The target was an SRPBCC family protein from Leotiomycetes.

Target sequence: MTANTQIEIEASPEEVKNVFFDFPNWREIKNDMIKTVARLPGHAEGPIQKGEKLAVNFRGVNSQVTVLENSPSEFKWRGDTLYVMSGEHSFRFEPSKTTPGGTTFYNSEEPFRLSILVMKLLPATTMFNQFCKDFKARVESVKQEGTKF

Starting minibinder sequence: DKERIEQHIEIIKYVINVAIDKANELIKQSEKSGNYEKASLLKRVYAKTMKVVARLKRAMKNPKNRAKVFDEIVKSLMIIIKELVATIAKFQ

The predicted pose of the binder on its target:
């Protein structure tokens, strides 16, 4: 079972990704599912690479994830804590086919082991849709501020 | 280590709350719809979950053998979650 949600964002993939990877300001998304994301102290300089660990607060639980992919169109990490939080979380940033100059933002999770069962008990689609909505609002707010004089 | 123990506690609490919230929701729905067999099974799941809450509270107050107690709690929660999911599937 997977959770798969998407939303149209009125900003280019580059603009969307600039907001997404601005981890110090992640809390400004004001989302209850993924409250914070941070690179660990002592991380390598430069772009986040496959294998790097990140600190993530998921619904109030502090955990670490491992980056599996950081390509132009996809950012993916794996969490594996007490078999409950095991899964691969994917964010995709695709040029929109329906919103001119925009992005189709995908937010999805493939759970493993016990997380498969736990996700059946959660309102996962609602939670993932709410993240998409909160992130969209943040991106579009940042874009609007950036066009101010 | 200390940070790993705290992470265990937070995840255990999270899973407990998921089980409690879902069981209560489904008990109410089952009684409203007259499915008392489902409600009875869910009440047993709820009772098992509350025993795990008591176990966790004692473990948080008593540091001896804490790692072993947390492992037992996780195993109990796995059984509870499986039972809850199976109950949902049985009466789908």
């Amino acid at each position: 079972m997977t959770a798969n949600t998407q939303i149209e964002i009125e900003a280019s993939p580059e603009e969307v990704k600039n907001v997404f990877f601005d981890f110090p300001n992640w809390r400004e998304i004001k989302n209850d599912m993924i409250k914070t994301v941070a690179r660990l102290p002592g991380h390598a300089e430069g772009p986040i690479q496959k294998g790097e660990k990140l600190a993530v607060n998921f619904r109030g639980v502090n955990s670490q994830v491992t980056v599996l992919e950081n390509s132009p169109s996809e950012f993916k990490w794996r969490g594996d804590t007490l078999y409950v939080m095991s899964g691969e979380h994917s964010f995709r940033f695709e040029p929109s086919k329906t919103t001119p100059g925009g992005t189709t933002f995908y937010n999805s999770e493939e759970p493993f082991r016990l997380s498969i069962l736990v996700m059946k008990l959660l309102p996962a689609t609602t939670m993932f849709n709410q993240f998409c909505k909160d992130f969209k609002a943040r991106v579009e707010s940042v874009k609007q501020e950036g066009t101010k004089f | 280590d200390k940070e790993r123990i705290e992470q265990h506690i937070e995840i255990i609490k999270y899973v407990i709350n998921v089980a409690i919230d879902k069981a209560n929701e489904l008990i109410k729905q089952s009684e409203k719809s007259g499915n008392y067999e489902k409600a009875s099974l869910l009440k047993r799941v709820y009772a098992k979950t509350m025993k795990v809450v008591a176990r966790l509270k004692r473990a948080m107050k008593n540091p001896k053998n804490r790692a072993k107690v947390f492992d037992e709690i996780v195993k109990s929660l796995m059984i509870i979650i499986k039972e809850l999911v199976a109950t949902i599937a049985k009466f789908q």

All structures and binding outcomes described here were predicted by computation, and none was measured in an experiment.

In the first round, the binder's Y14->I mutation in helix 1 made computed binding go down. The tyrosine had hydrogen-bonded to target R59 and rested against both that arginine and V61. Isoleucine has no hydrogen-bonding side chain and less reach, which may explain why the variant could not be placed reliably. The starting design remained the current lead.

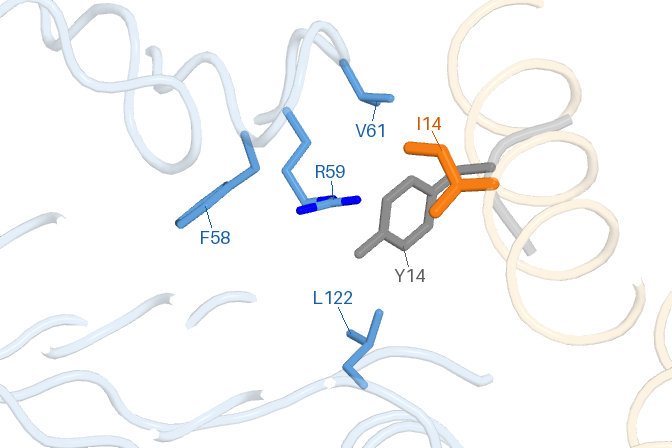
Binder Y14->I near target R59 and V61, with the old side chain in gray, the new one in orange and target residues in blue. The close-ups each come from a single predicted structure, whose polar contacts are dashed; the discussion ignores those that don't recur across predictions.

Round two tried V85->F in helix 3, and predicted affinity fell sharply. Valine had sat against L117 and L121 on a target helix. The variant gave no dependable model of the complex, but a rigid aromatic ring was plausibly too bulky for this spot, despite being hydrophobic.

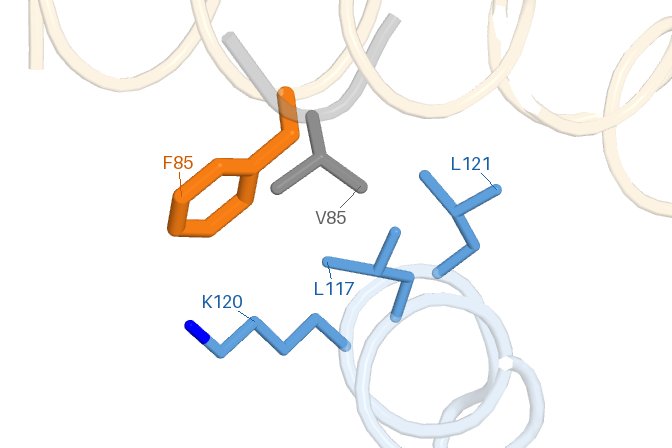
Binder V85->F beside target L117, K120 and L121.

Y14->D, in round three, was predicted to destabilize the complex. An aspartate might seem a natural partner for target R59, yet no convincing binding arrangement emerged. Its short, charged side chain probably could not replace the ring's contact with target R59 and V61.

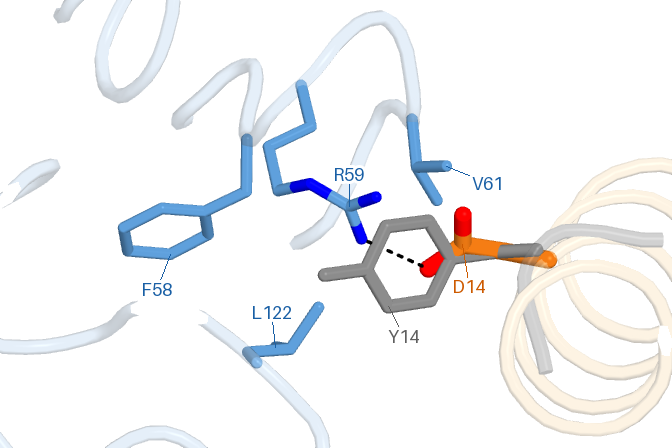
Binder Y14->D with target F58, R59, V61 and L122.

Round four combined E10->Q, I11->W and V15->R in helix 1 with I88->F in helix 3, and computed binding went down steeply. Binder I11 had touched target V61, T81 and L82, and V15 had met target V84, while binder E10 and I88 were peripheral. Crowding by tryptophan or a charge against a nonpolar surface could have been responsible, but with no reliable structure and four simultaneous mutations, the cause stayed open.

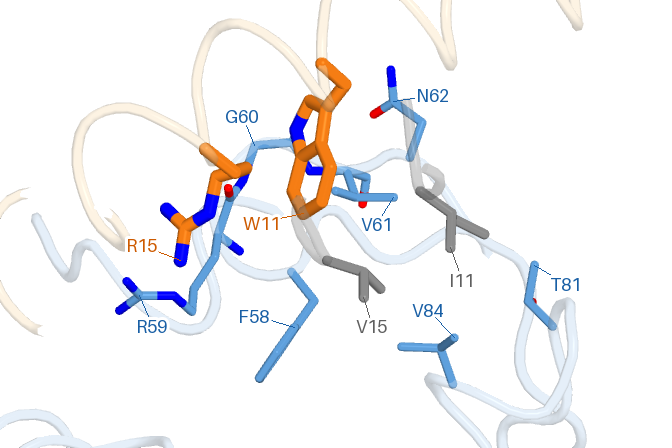
Binder I11->W and V15->R, overlaid on the earlier design's pose, near target V61, T81 and V84.

With V85->S in round five, predicted affinity fell, and the binder's placement became uncertain. Small, polar serine presumably covered target L117 and L121 less well than valine had. Together with the phenylalanine result, this suggested a preference for a moderately sized nonpolar side chain.

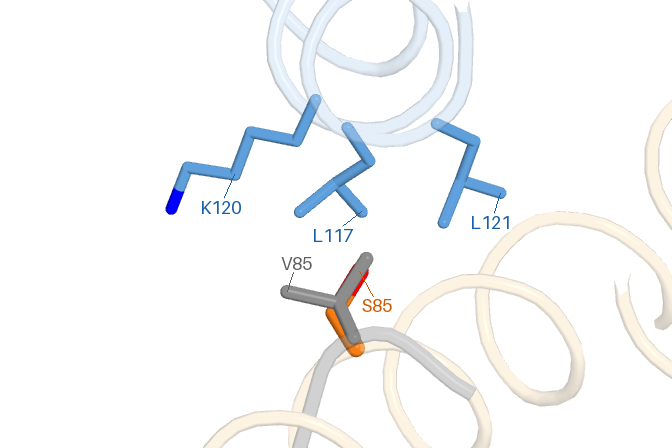
Binder V85->S facing target L117, K120 and L121.

Round six made H8->S in helix 1 and left computed binding essentially unchanged. Serine lay against target L82 just as histidine had, so the ring appeared dispensable. The mutation was not kept, and the starting design was still the current lead.

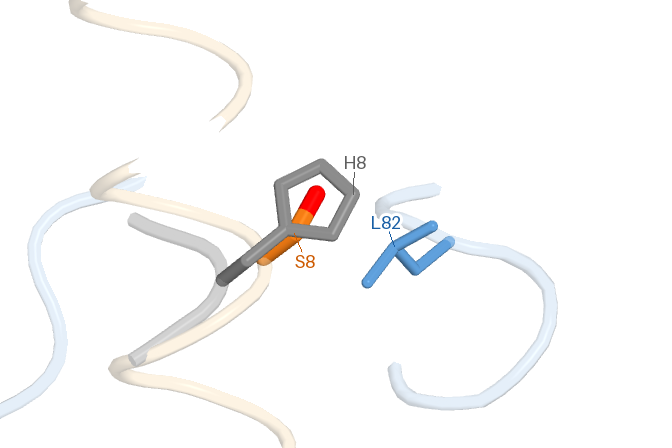
Binder H8->S next to target L82.

In round seven, I11->A was predicted to boost binding. Isoleucine had contacted target V61, T81 and L82, whereas alanine met T81 and M85. Elsewhere, binder V15, F70 and V74 gained contacts with target V118, L82 and V84, respectively, although binder V85 lost target L117. The smaller side chain may have let the surrounding surfaces settle closer together. This variant became the current lead.

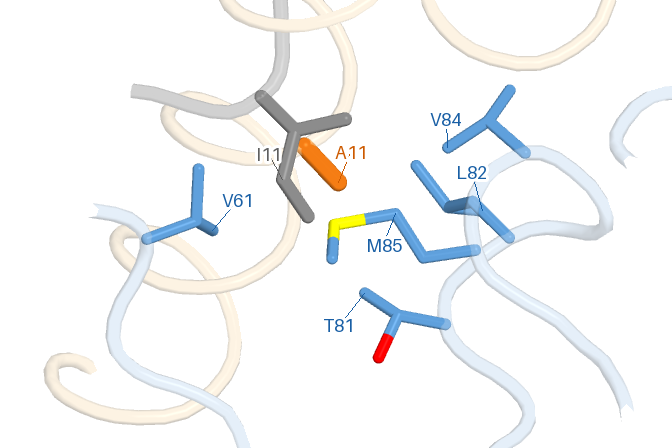
Binder I11->A among target V61, T81, L82, V84 and M85.

Round eight introduced I81->M in helix 3, and predicted affinity rose. Methionine retained the isoleucine's contacts with target L114, L117 and L121 and added V118, while binder A11 shifted from target T81 to V84. A longer, unbranched side chain probably conformed better to this hydrophobic face of the target helix. M81 was carried forward with A11.

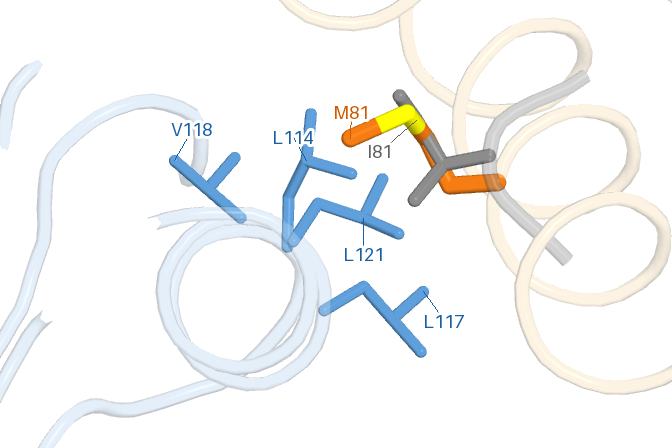
Binder I81->M against target L114, L117, V118 and L121.

Round nine brought I12->D and K22->Y in helix 1 together with V74->W and I88->L in helix 3, a set predicted to destabilize the complex severely. Binder V74 had rested on target V84, which binder I12 grazed, and K22 had met target L121, which binder I88 grazed. No trustworthy placement was found. Added charge or bulk near target V84 was a plausible cause, though neither was tested alone, and the set was dropped.

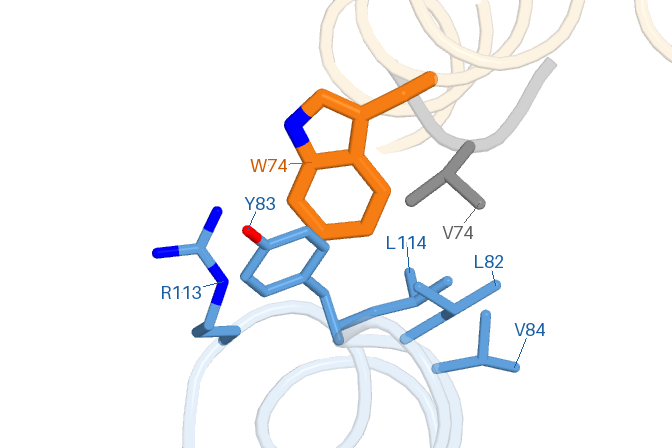
Binder V74->W, superimposed on the earlier design's pose, near target L82, Y83, V84 and L114.

In round ten, E10->G in helix 1 accompanied D71->L, L77->I and V85->L in helix 3, and computed binding went up. Binder D71 had made no lasting contact, but leucine there reached the target loop residues L82 and Y83. Binder I77 firmed up a marginal contact with target L114. Binder L85 met target K120 and L121 as valine had, and position 10 still only brushed target V61. Broader hydrophobic coverage likely helped, although no single mutation could be credited. All four entered the current lead.

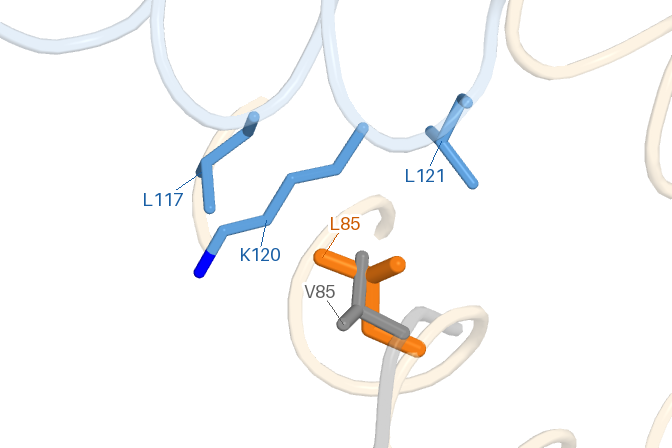
Binder V85->L alongside target L117, K120 and L121.

R4->E and A11->T, paired in helix 1 for round eleven, were predicted to diminish binding greatly. Position 4 had no stable target contact before or after. Threonine kept target M85 but exchanged V84 for T81. Binder Q7 gained a hydrogen bond to target T81 and binder V15 moved from target V84 to M85, while Y14 lost its hydrogen bond to target R59 and F70 lost target L82. A branched residue at position 11 may again have disturbed the fit, though the charge reversal could not be excluded. Neither mutation was kept.

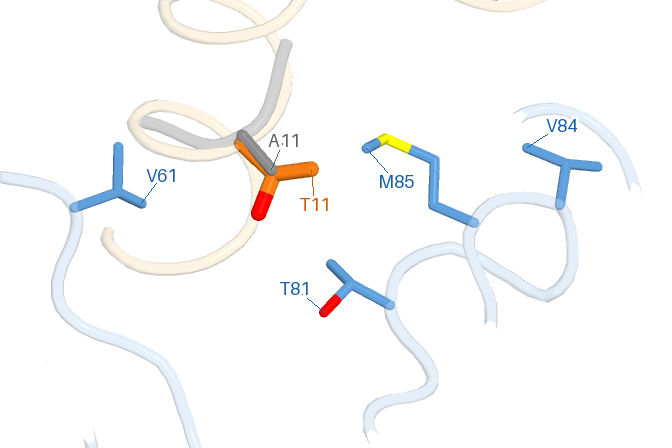
Binder A11->T with target V61, T81, V84 and M85.

Round twelve tested H8->Y, I12->M, M81->S and L85->F, and predicted affinity fell far below that of the current lead. Binder H8 and I12 had both leaned on target L82, while M81 and L85 had covered the target helix between L114 and L121. The variant's contacts could not be modelled reliably. Serine probably gave up much of that coverage, and phenylalanine at position 85 had already fared badly alone.

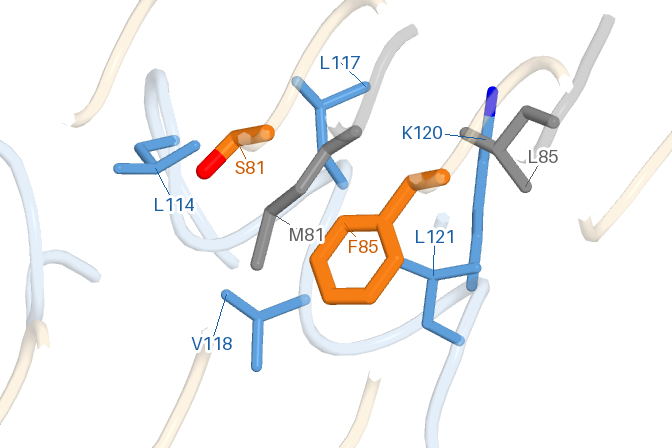
Binder L85->F and M81->S, placed on the earlier design's pose, with target L114, L117, V118, K120 and L121.

For round thirteen, A19->V in helix 1 and M78->G in helix 3 were together predicted to stabilize the complex. Valine made only glancing contact with target L121, and glycine surrendered most of methionine's contact with target L114 and L117, so the local changes did not explain the gain. Farther away, binder A11, Y14 and V18 picked up target T81, M85 and V118, respectively, while A11 lost target V84 and both F70 and L71 lost target L82. The binder may have reseated itself slightly. Both mutations joined the current lead.

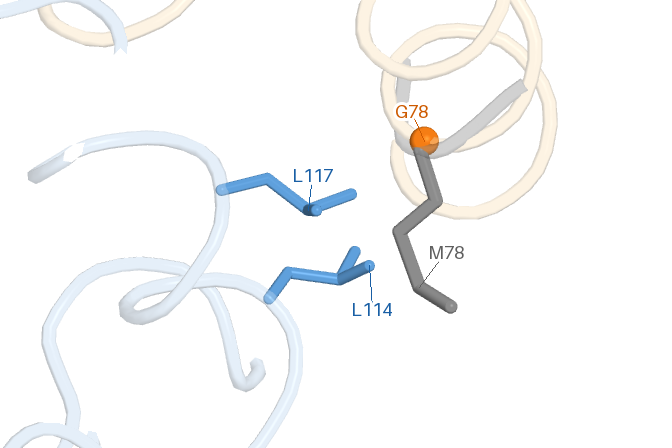
Binder M78->G opposite target L114 and L117.

Round fourteen followed with G78->R, and computed binding went down. Arginine reached target L114 more fully than glycine had, but the contacts just gained with target T81, M85 and V118 disappeared. That reversal suggested that a long side chain at position 78 compromised the seating of helix 1. Glycine stayed.

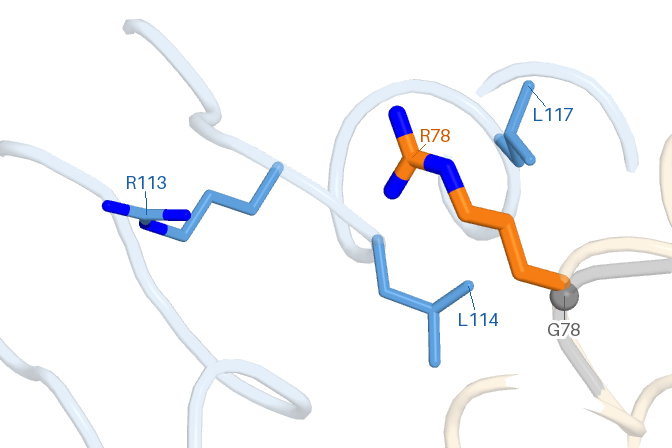
Binder G78->R near target R113, L114 and L117.

When round fifteen combined V74->L and L85->E, predicted affinity fell steeply. Leucine at position 74 kept the contacts with target L82 and V84. Glutamate formed a salt bridge with target K120 but abandoned L117 and L121, and binder A11 and L71 lost target T81 and Y83, respectively. The charge pair probably failed to repay the lost hydrophobic contact, although V74->L might also have contributed. The current lead was unchanged.

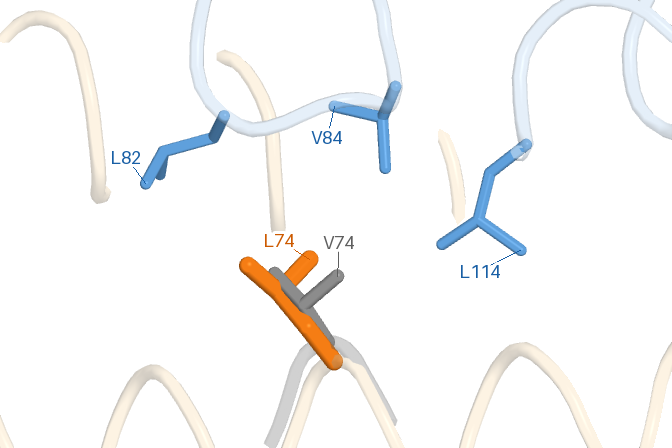
Binder V74->L beside target L82, V84 and L114.

V18->S in helix 1, the sole mutation of round sixteen, was predicted to diminish binding substantially. Valine had nestled against target V118 and L122, whereas serine merely skimmed L122, and binder L71 also lost target Y83. A small hydroxyl-bearing side chain seemed a poor match for this nonpolar patch, and valine was retained.

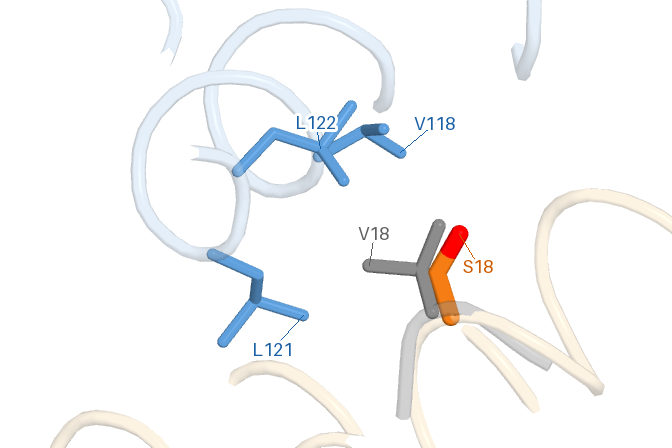
Binder V18->S with target V118, L121 and L122.

Round seventeen paired H8->V with Y14->Q, and computed binding went down. Valine still touched target L82. Glutamine hydrogen-bonded to the backbone of target F58 and R59 and stayed against R59 and V61, but lacked tyrosine's contact with target M85. Binder I12 lost target L82, while helix 3 gained contacts with target L82 and L114. Since position 8 had tolerated serine and other Y14 replacements had fared worse, losing the aromatic ring was the likelier cause. Neither mutation was adopted.

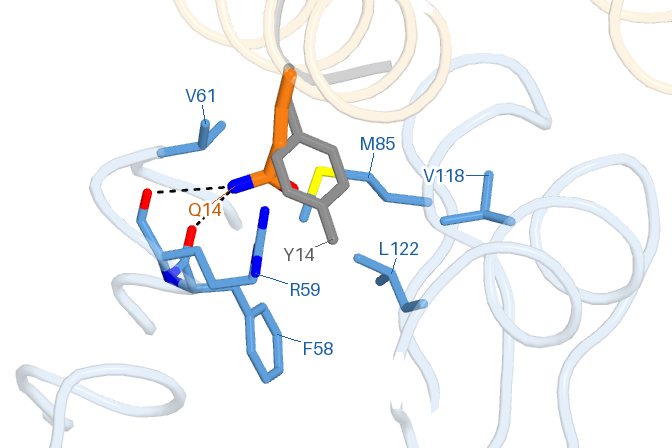
Binder Y14->Q among target F58, R59, V61 and M85.

The best design overall came from round thirteen, with predicted affinity far above that of the start and a confidently modelled interface. It carried E10->G, I11->A, A19->V, D71->L, L77->I, M78->G, I81->M and V85->L.

Final sequence: DKERIEQHIGAIKYVINVVIDKANELIKQSEKSGNYEKASLLKRVYAKTMKVVARLKRAMKNPKNRAKVFLEIVKSIGIIMKELLATIAKFQ

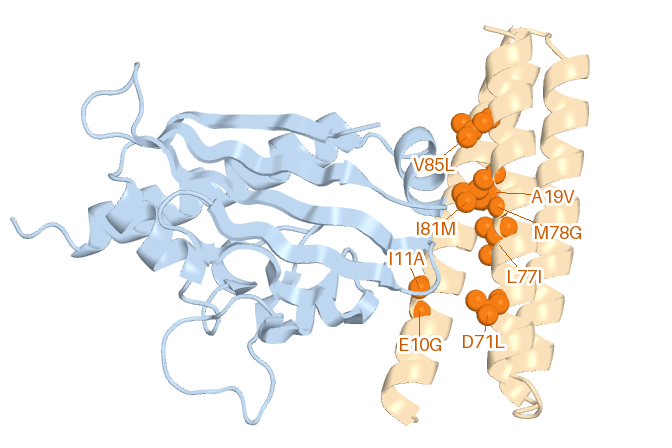
The whole final complex, with the target in pale blue, the binder in pale orange and side chains that differ from the start as orange spheres.

The predictions favored a largely hydrophobic binder face built from helices 1 and 3. On helix 1, that meant a small alanine at position 11 against target T81 and M85, a tyrosine at 14 to combine ring contacts with a hydrogen bond to target R59, and valines at 15 and 18 to cover target V84, V118 and L122. Position 8 appeared more tolerant.

On helix 3, they favored a flexible methionine at 81 and a medium aliphatic residue at 85, which joined binder K82 and L84 over the target helix around L117 and L121. Leucine at 71 and valine at 74 covered target L82 through V84, and glycine at 78 seemed to leave useful room, although the evidence for these came mostly from combined mutations. The predictions argued against replacing Y14, putting polar residues at 18 or 85, and adding bulk at 11 or 78 or an aromatic ring at 85. Variants that gained a hydrogen bond or salt bridge while giving up nonpolar contacts still lost computed binding.